# Fitting a minibinder to the ribosomal silencing factor RsfS

The surface this binder covers on RsfS spans several strands, a short helical stretch and neighboring loops, mixing aromatic and aliphatic side chains with charged ones. The target comes from an unclassified member of Candidatus Omnitrophota, and the binder is a helical miniprotein of 71 residues. Every structure and binding effect described here is computed, with nothing measured.

Target sequence: MTSRNKAILIASAARAKKAEGVVVLDMRKVCNFTDFFVISSAASDRKIRTIADAIEDALSKKGLGLKKKEGYREASWVLIDSGNVIAHVFSDDARQFYALERLWSKAAKLKIPRKKK

Starting binder: QFLLDFQDKEFLELILEFFKKLVKGGKLSEIPYRWFENLYKQIKKESTDEEMVKEFDELYEEATEIYKKKQ

Modelled complex:
Amino acid sequence: MTSRNKAILIASAARAKKAEGVVVLDMRKVCNFTDFFVISSAASDRKIRTIADAIEDALSKKGLGLKKKEGYREASWVLIDSGNVIAHVFSDDARQFYALERLWSKAAKLKIPRKKK
Amino acid sequence: QFLLDFQDKEFLELILEFFKKLVKGGKLSEIPYRWFENLYKQIKKESTDEEMVKEFDELYEEATEIYKKKQ
């Protein structure tokens, strides 16, 4: 699976759980430590953890592992490192505070295809 | 192929501000620490702004001390 398709898989899993503001940043031309960021947020700890669980489940169903998951318990900034794609599930306050999209504003945004069920 | 412009002072200031938030906010875990390590090496290699590099040197030393104490 390409890193681009993995990023879309992760973004689609987040969107299916009603994550807010799902954005895929193409990091390949702006850094050398990952290929894509997938950034989303939610208003409650419960929903943040549900989104993080959905991302992990989607990866597992494709036979893909995680290198590391951080921040799950606190549900303010959940980091899911799958190697060439890093997912971020933020609280609304943490998303505004850390402002990753401003820092990485030169990264291109990918379109996330919608699936019909 | 373009990498980030490490001569761009505004970009370097954004990186510095971001990692100051992590250090002060206690969010300096392994994943963002490895990002900082990677970016710091590139800044040291490519930036010609000596005062900015000194700020990164000092912050990275602090970050490393905090990260190692948590291990």

Each round makes its changes to the running best, initially the starting binder, and is judged against it.

## Helix 3 and the target's strands

Round 1 models I15A + I31G. The binder's Ile15 grazes target Leu103, while Ile31 lies against target Lys68, Glu70, Leu79 and Asp81. The pair appears to impair predicted binding and is dropped. Ala15 still grazes Leu103, but Gly31 keeps only a backbone hydrogen bond to Glu70. Lost side-chain packing is a likely cost, and glycine also tends to destabilize helices.

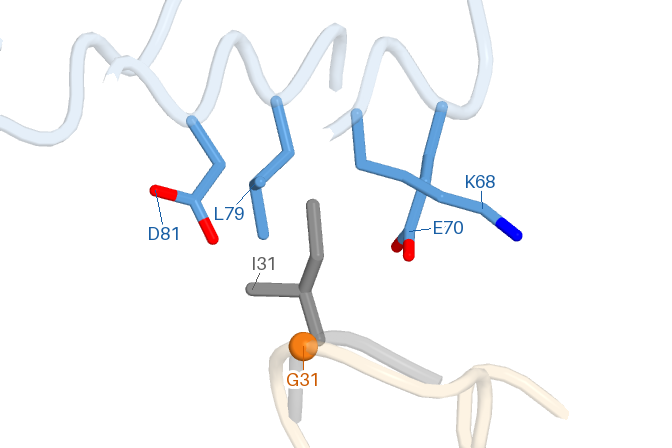
I31G beside target Lys68, Glu70, Leu79 and Asp81, with the old side chain gray, the new one orange and target residues blue. In every panel, a dashed line is a polar contact in that particular model; the description keeps to bonds found in a majority of the models.

Round 2 tries W35M + V53I. The binder's Trp35 touches target Phe33, Phe37, Trp77, Leu79, Ile86 and His88; Val53 has no steady target contact. Predicted binding is stronger, making this the running best. Met35 keeps the aromatic partners Phe33, Phe37 and Trp77, while binder Ile31 gains Ile86 and Pro32 gains Leu79. Flexible methionine may let its neighbors settle closer, though Ile53, still away from the target, could contribute indirectly.

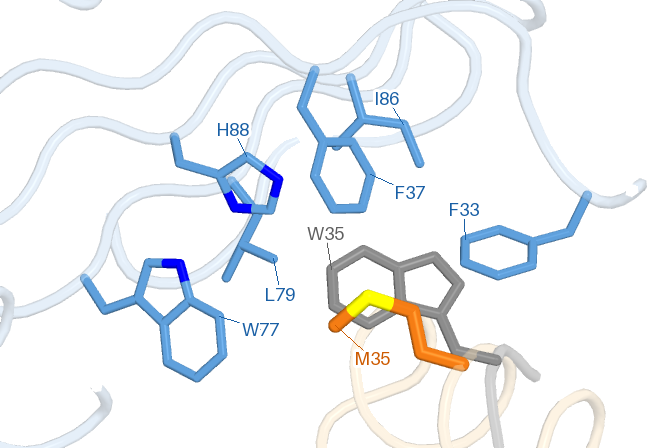
W35M among target Phe33, Phe37, Trp77, Leu79, Ile86 and His88.

Round 3 brings K21H + I31Y. The binder's Lys21 rests on target Phe97 and Tyr98 and hydrogen-bonds to the Phe97 backbone; Ile31 sits on the strands around target Leu79. The computed affinity trails the running best. His21 preserves lysine's contacts. Tyr31 reaches target Phe33 and Phe37 but leaves Lys68 and Asp81, and binder Met35 loses Phe37, suggesting that the ring competes with its neighbor for space.

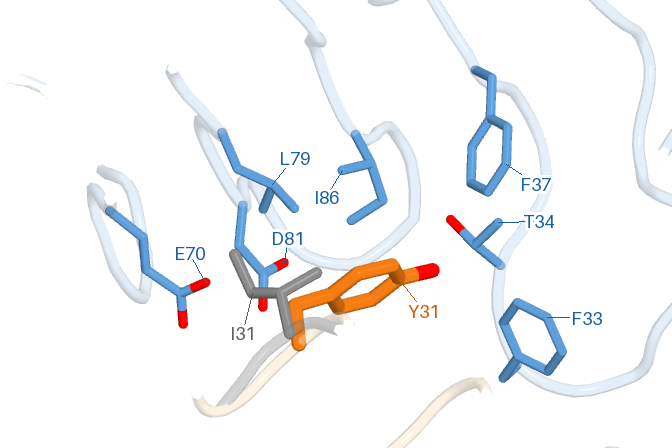
I31Y with target Phe33, Phe37, Glu70, Leu79, Asp81 and Ile86.

## Helix 2 and the target's helical stretch

Round 4 makes L14F + L22I. The binder's Leu14 contacts target Arg102, and Leu22 contacts Trp77 and Tyr98. Predicted affinity climbs, and both changes join the running best. Phe14 spreads over Ala99, Arg102 and Leu103, Ile22 keeps the same partners, and binder Phe19 now meets Leu103. Broader hydrophobic coverage may be the reason, but neither change is tested alone.

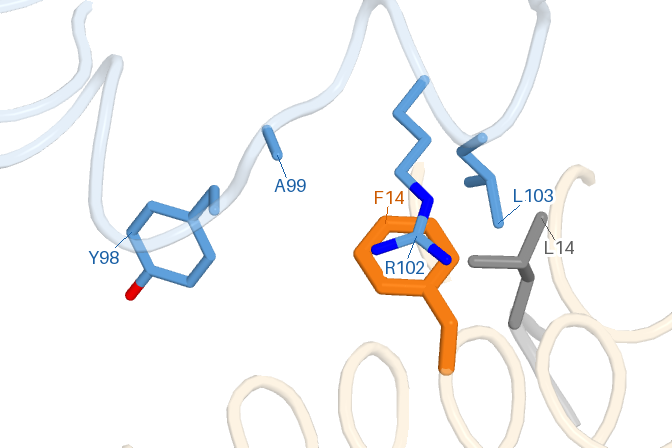
L14F against target Ala99, Arg102 and Leu103.

Round 5 models E10K + F18M. The binder's Glu10 brushes target Arg102, and Phe18 nestles against Tyr98, Leu100 and Leu103. Predicted binding weakens. Lys10 makes no steady contact, Met18 trades Leu100 for Phe97, and binder Lys21 loses its hydrogen bond. The ring may fill this spot better, although placing a positive charge near Arg102 could also hurt.

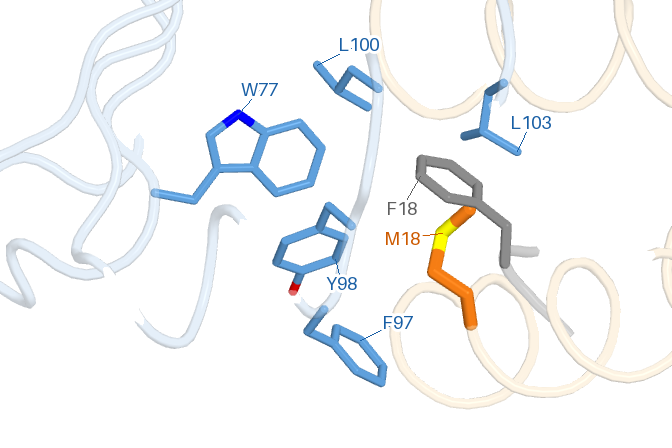
F18M with target Phe97, Tyr98, Leu100 and Leu103.

Round 6 pairs F14G + F19Y, replacing the binder rings that cover target Ala99, Arg102 and Leu103 (Phe14) and Leu103 alone (Phe19). Modeled binding is far weaker than for the running best. Gly14 only skims Leu103, Tyr19 has no steady contact, and the binder shifts position. Uncovering this patch while putting glycine in a helix plausibly explains the drop.

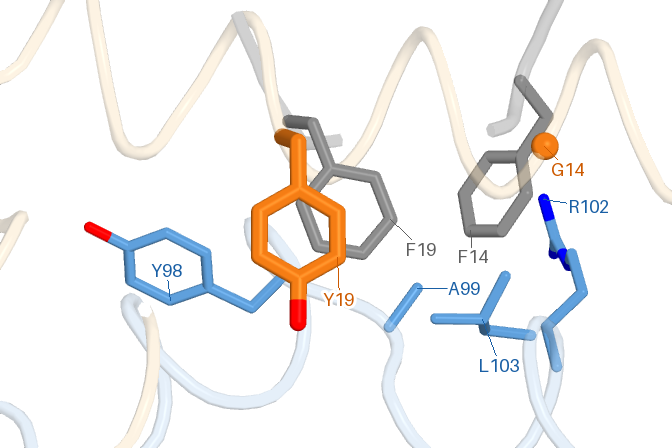
F14G + F19Y near target Tyr98, Ala99, Arg102 and Leu103.

Round 7 tests F11N + P32L. The binder's Phe11 lightly touches target Arg102 and Leu103, and Pro32 sits on Leu79. The predicted affinity falls far short of the running best. Asn11 loses touch with the target, while Leu32 adds Trp77. These contacts hardly explain so large a loss; Phe11 or Pro32 may help hold the binder's own shape.

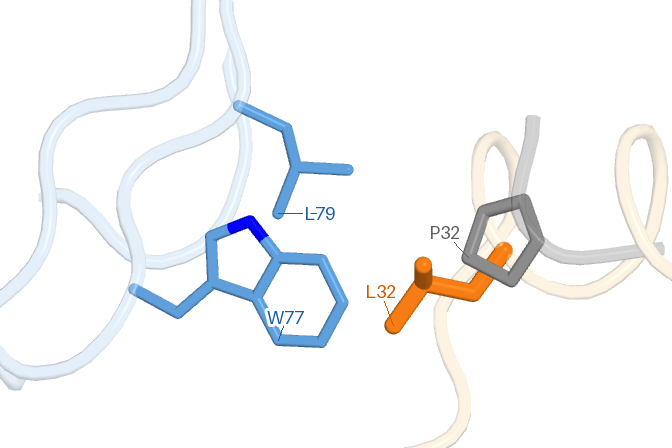
P32L beside target Trp77 and Leu79.

Round 8 makes F14L + K27R. The binder's Phe14 covers target Ala99, Arg102 and Leu103, and Lys27 just reaches Tyr98. Computed affinity is roughly preserved, and the running best stays. In a shifted pose, Leu14 retains only Arg102, while Arg27 lies on target Trp77 and hydrogen-bonds to its backbone. Arginine may offset the lost packing, or leucine may simply be adequate here.

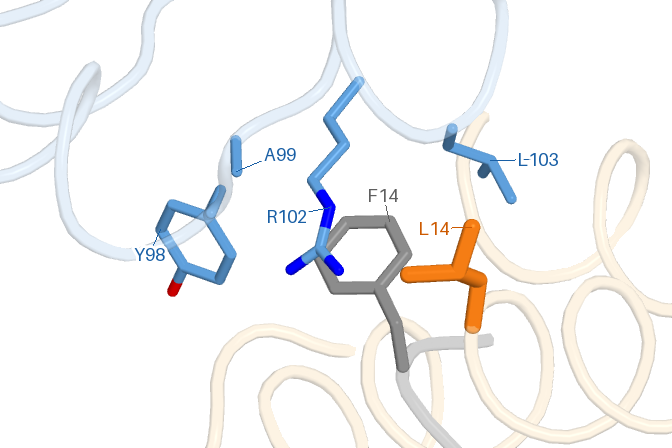
F14L next to target Ala99, Arg102 and Leu103.

Round 9 models F14D + K27R, replacing the same two binder residues. This pairing appears to reduce predicted binding. The pose shifts, Arg27 again engages target Trp77, and Asp14 forms a salt bridge with target Arg102. Since only position 14 differs from round 8, leucine looks preferable to aspartate. An exposed salt bridge probably repays little of the lost nonpolar contact.

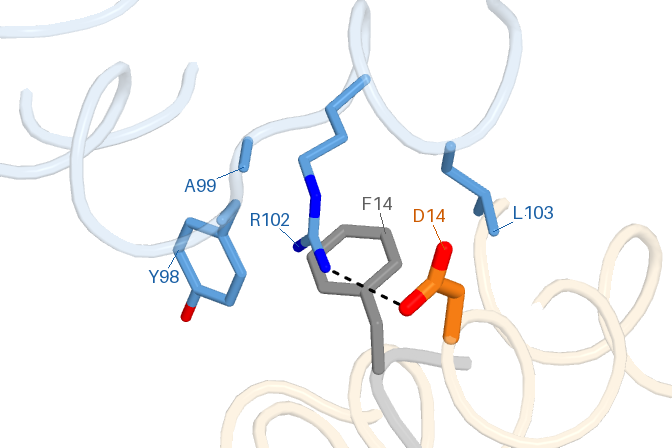
F14D with target Ala99, Arg102 and Leu103.

Round 10 tries F19Y + I22V. The binder's Phe19 meets target Leu103, and Ile22 spans Trp77 and Tyr98. Predicted binding strength is lower than for the running best. Tyr19 again makes no steady contact, and Val22 holds only Tyr98. Valine may be too short to bridge both rings, and tyrosine's hydroxyl may also fit poorly.

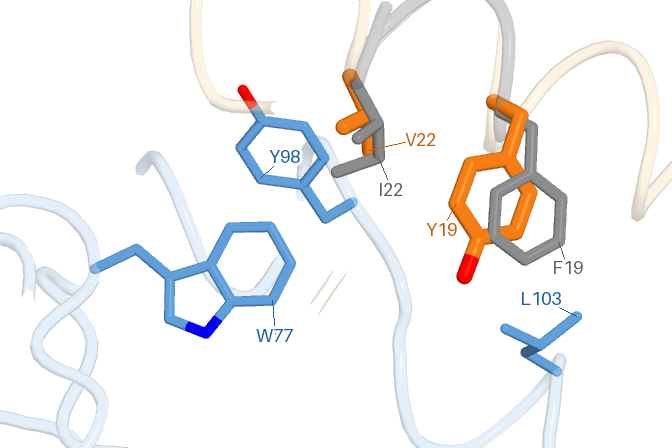
I22V + F19Y near target Trp77, Tyr98 and Leu103.

Round 11 brings F14E + K27I, exchanging the binder's ring on target Ala99, Arg102 and Leu103 and its lysine at the edge of Tyr98. The modeled affinity trails the running best, even though Glu14 forms a salt bridge with Arg102 and Ile27 packs against Trp77 and Tyr98. As with aspartate, charge pairing seems a poor substitute for hydrophobic cover.

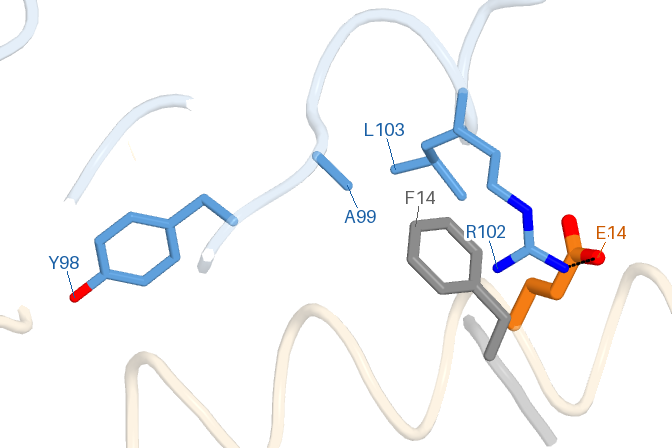
F14E facing target Ala99, Arg102 and Leu103.

## Charged edges and the hydrophobic center

Round 12 makes F18L + E30A. The binder's Phe18 contacts target Tyr98, Leu100 and Leu103; Glu30 forms a salt bridge with target Lys67 but also sits near the like-charged Asp81. Predicted affinity drops sharply. Leu18 misses Leu100, Ala30 has no steady contact, and binder Lys21 loses its hydrogen bond. Both replacements at 18 give up Leu100, hinting that the ring matters, though the missing salt bridge may share the blame.

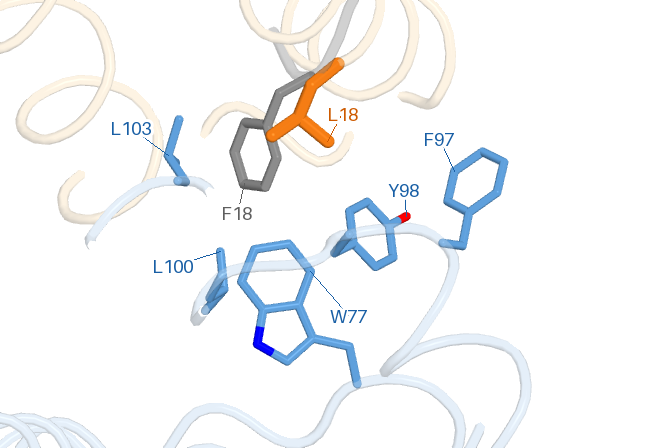
F18L among target Tyr98, Leu100 and Leu103.

Round 13 models Q1L + E30D. The binder's Gln1 brushes target Lys106, and Glu30 pairs with Lys67. Computed binding is impaired. Neither new residue contacts the target steadily. Aspartate keeps the charge but is one carbon shorter, so reach is probably what it lacks.

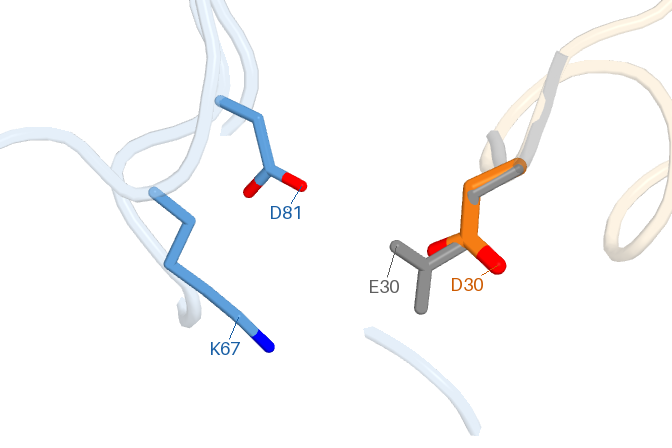
E30D near target Lys67 and Asp81.

Round 14 tests F14L + I31T. The binder's Phe14 lies over target Ala99, Arg102 and Leu103, and Ile31 now touches Phe33, Leu79, Asp81 and Ile86. Predicted binding is much weaker than for the running best. The pose shifts and Leu14 makes only glancing contact. Thr31 hydrogen-bonds to Asp81 and, through its backbone, to Glu70, but leaves Phe33 and Ile86. Leu14 is tolerated alongside Arg27 in round 8, so suspicion leans toward the smaller, polar threonine.

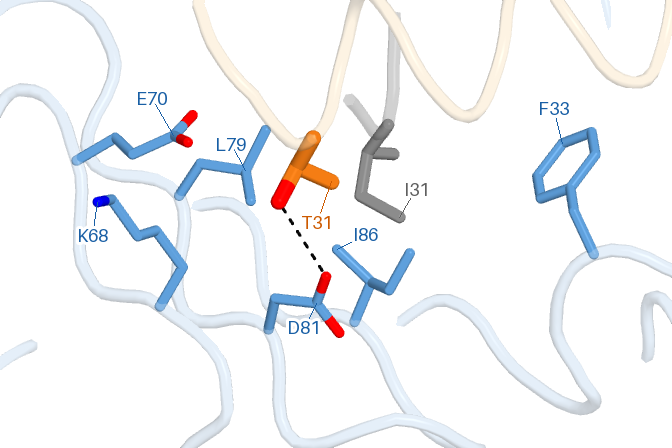
I31T with target Phe33, Glu70, Leu79, Asp81 and Ile86.

Round 15 tries D5E + R34L. The binder's Asp5 packs against target Lys106 and forms a salt bridge with it, while Arg34 leans on target Phe33. The computed affinity about equals that of the running best, which is kept. Glu5 stays against Lys106 without the salt bridge, and Leu34 still meets Phe33. Both positions may be forgiving, unless opposing effects cancel.

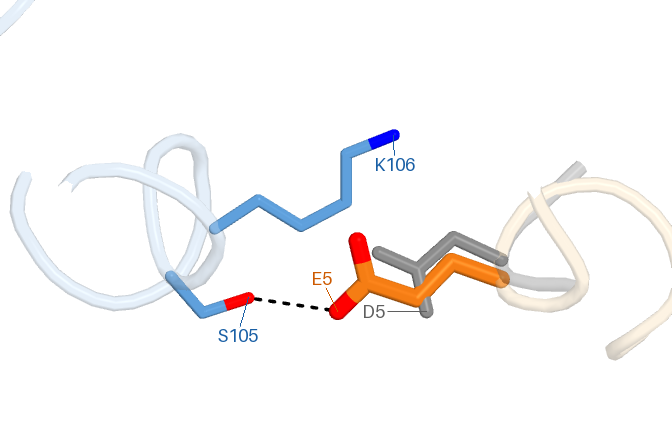
D5E beside target Ser105 and Lys106.

Round 16 makes F14Q + L39M. The binder's Phe14 covers target Ala99, Arg102 and Leu103, and Leu39 touches Leu103 and Trp104. Predicted affinity falls steeply. Gln14 only grazes Leu103, and Met39 keeps just Trp104. Both changes withdraw packing from Leu103, which may compound the loss.

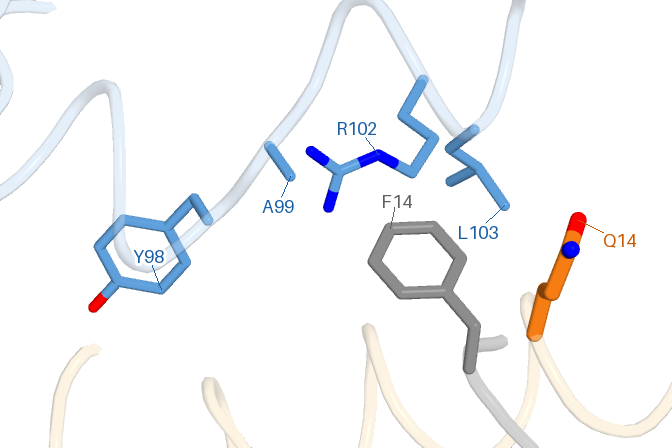
F14Q near target Ala99, Arg102 and Leu103.

## The whole interface

The best design overall comes from round 4 and carries L14F + L22I + W35M + V53I. It is predicted to bind far better than the start, with a confidently modeled interface.

Final binder: QFLLDFQDKEFLEFILEFFKKIVKGGKLSEIPYRMFENLYKQIKKESTDEEMIKEFDELYEEATEIYKKKQ

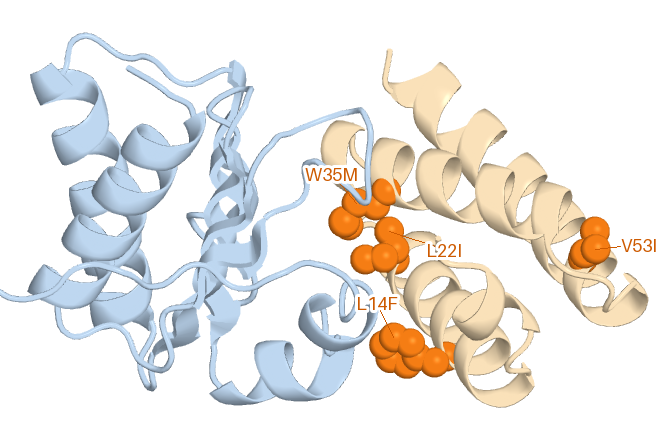
The final complex, with the target pale blue, the binder pale orange and side chains that differ from the start shown as orange spheres.

Because changes come in pairs, preferences at single positions remain inferences. On the binder's helix 2, the predictions favor hydrophobic coverage of the target's helical stretch, especially Leu103. That means phenylalanine at 18 and 19, phenylalanine at 14 (or leucine, with Arg27), and isoleucine at 22, long enough to span target Trp77 and Tyr98.

On helix 3, they favor medium-sized nonpolar side chains: isoleucine at 31 against target Leu79 and Ile86, methionine at 35 against Phe33 and Phe37, and leucine at 39 against Leu103 and Trp104. Position 30 appears to need glutamate's reach to target Lys67. Binder Phe11 and Pro32 are worth keeping, while positions 5 and 34 look more flexible.

The predictions argue against glycine or polar residues at binder positions 14 and 31, tyrosine at 19 or 31, and shorter side chains at 22 or 30. In these models, a new salt bridge or hydrogen bond does not make up for lost hydrophobic packing at 14 or 31.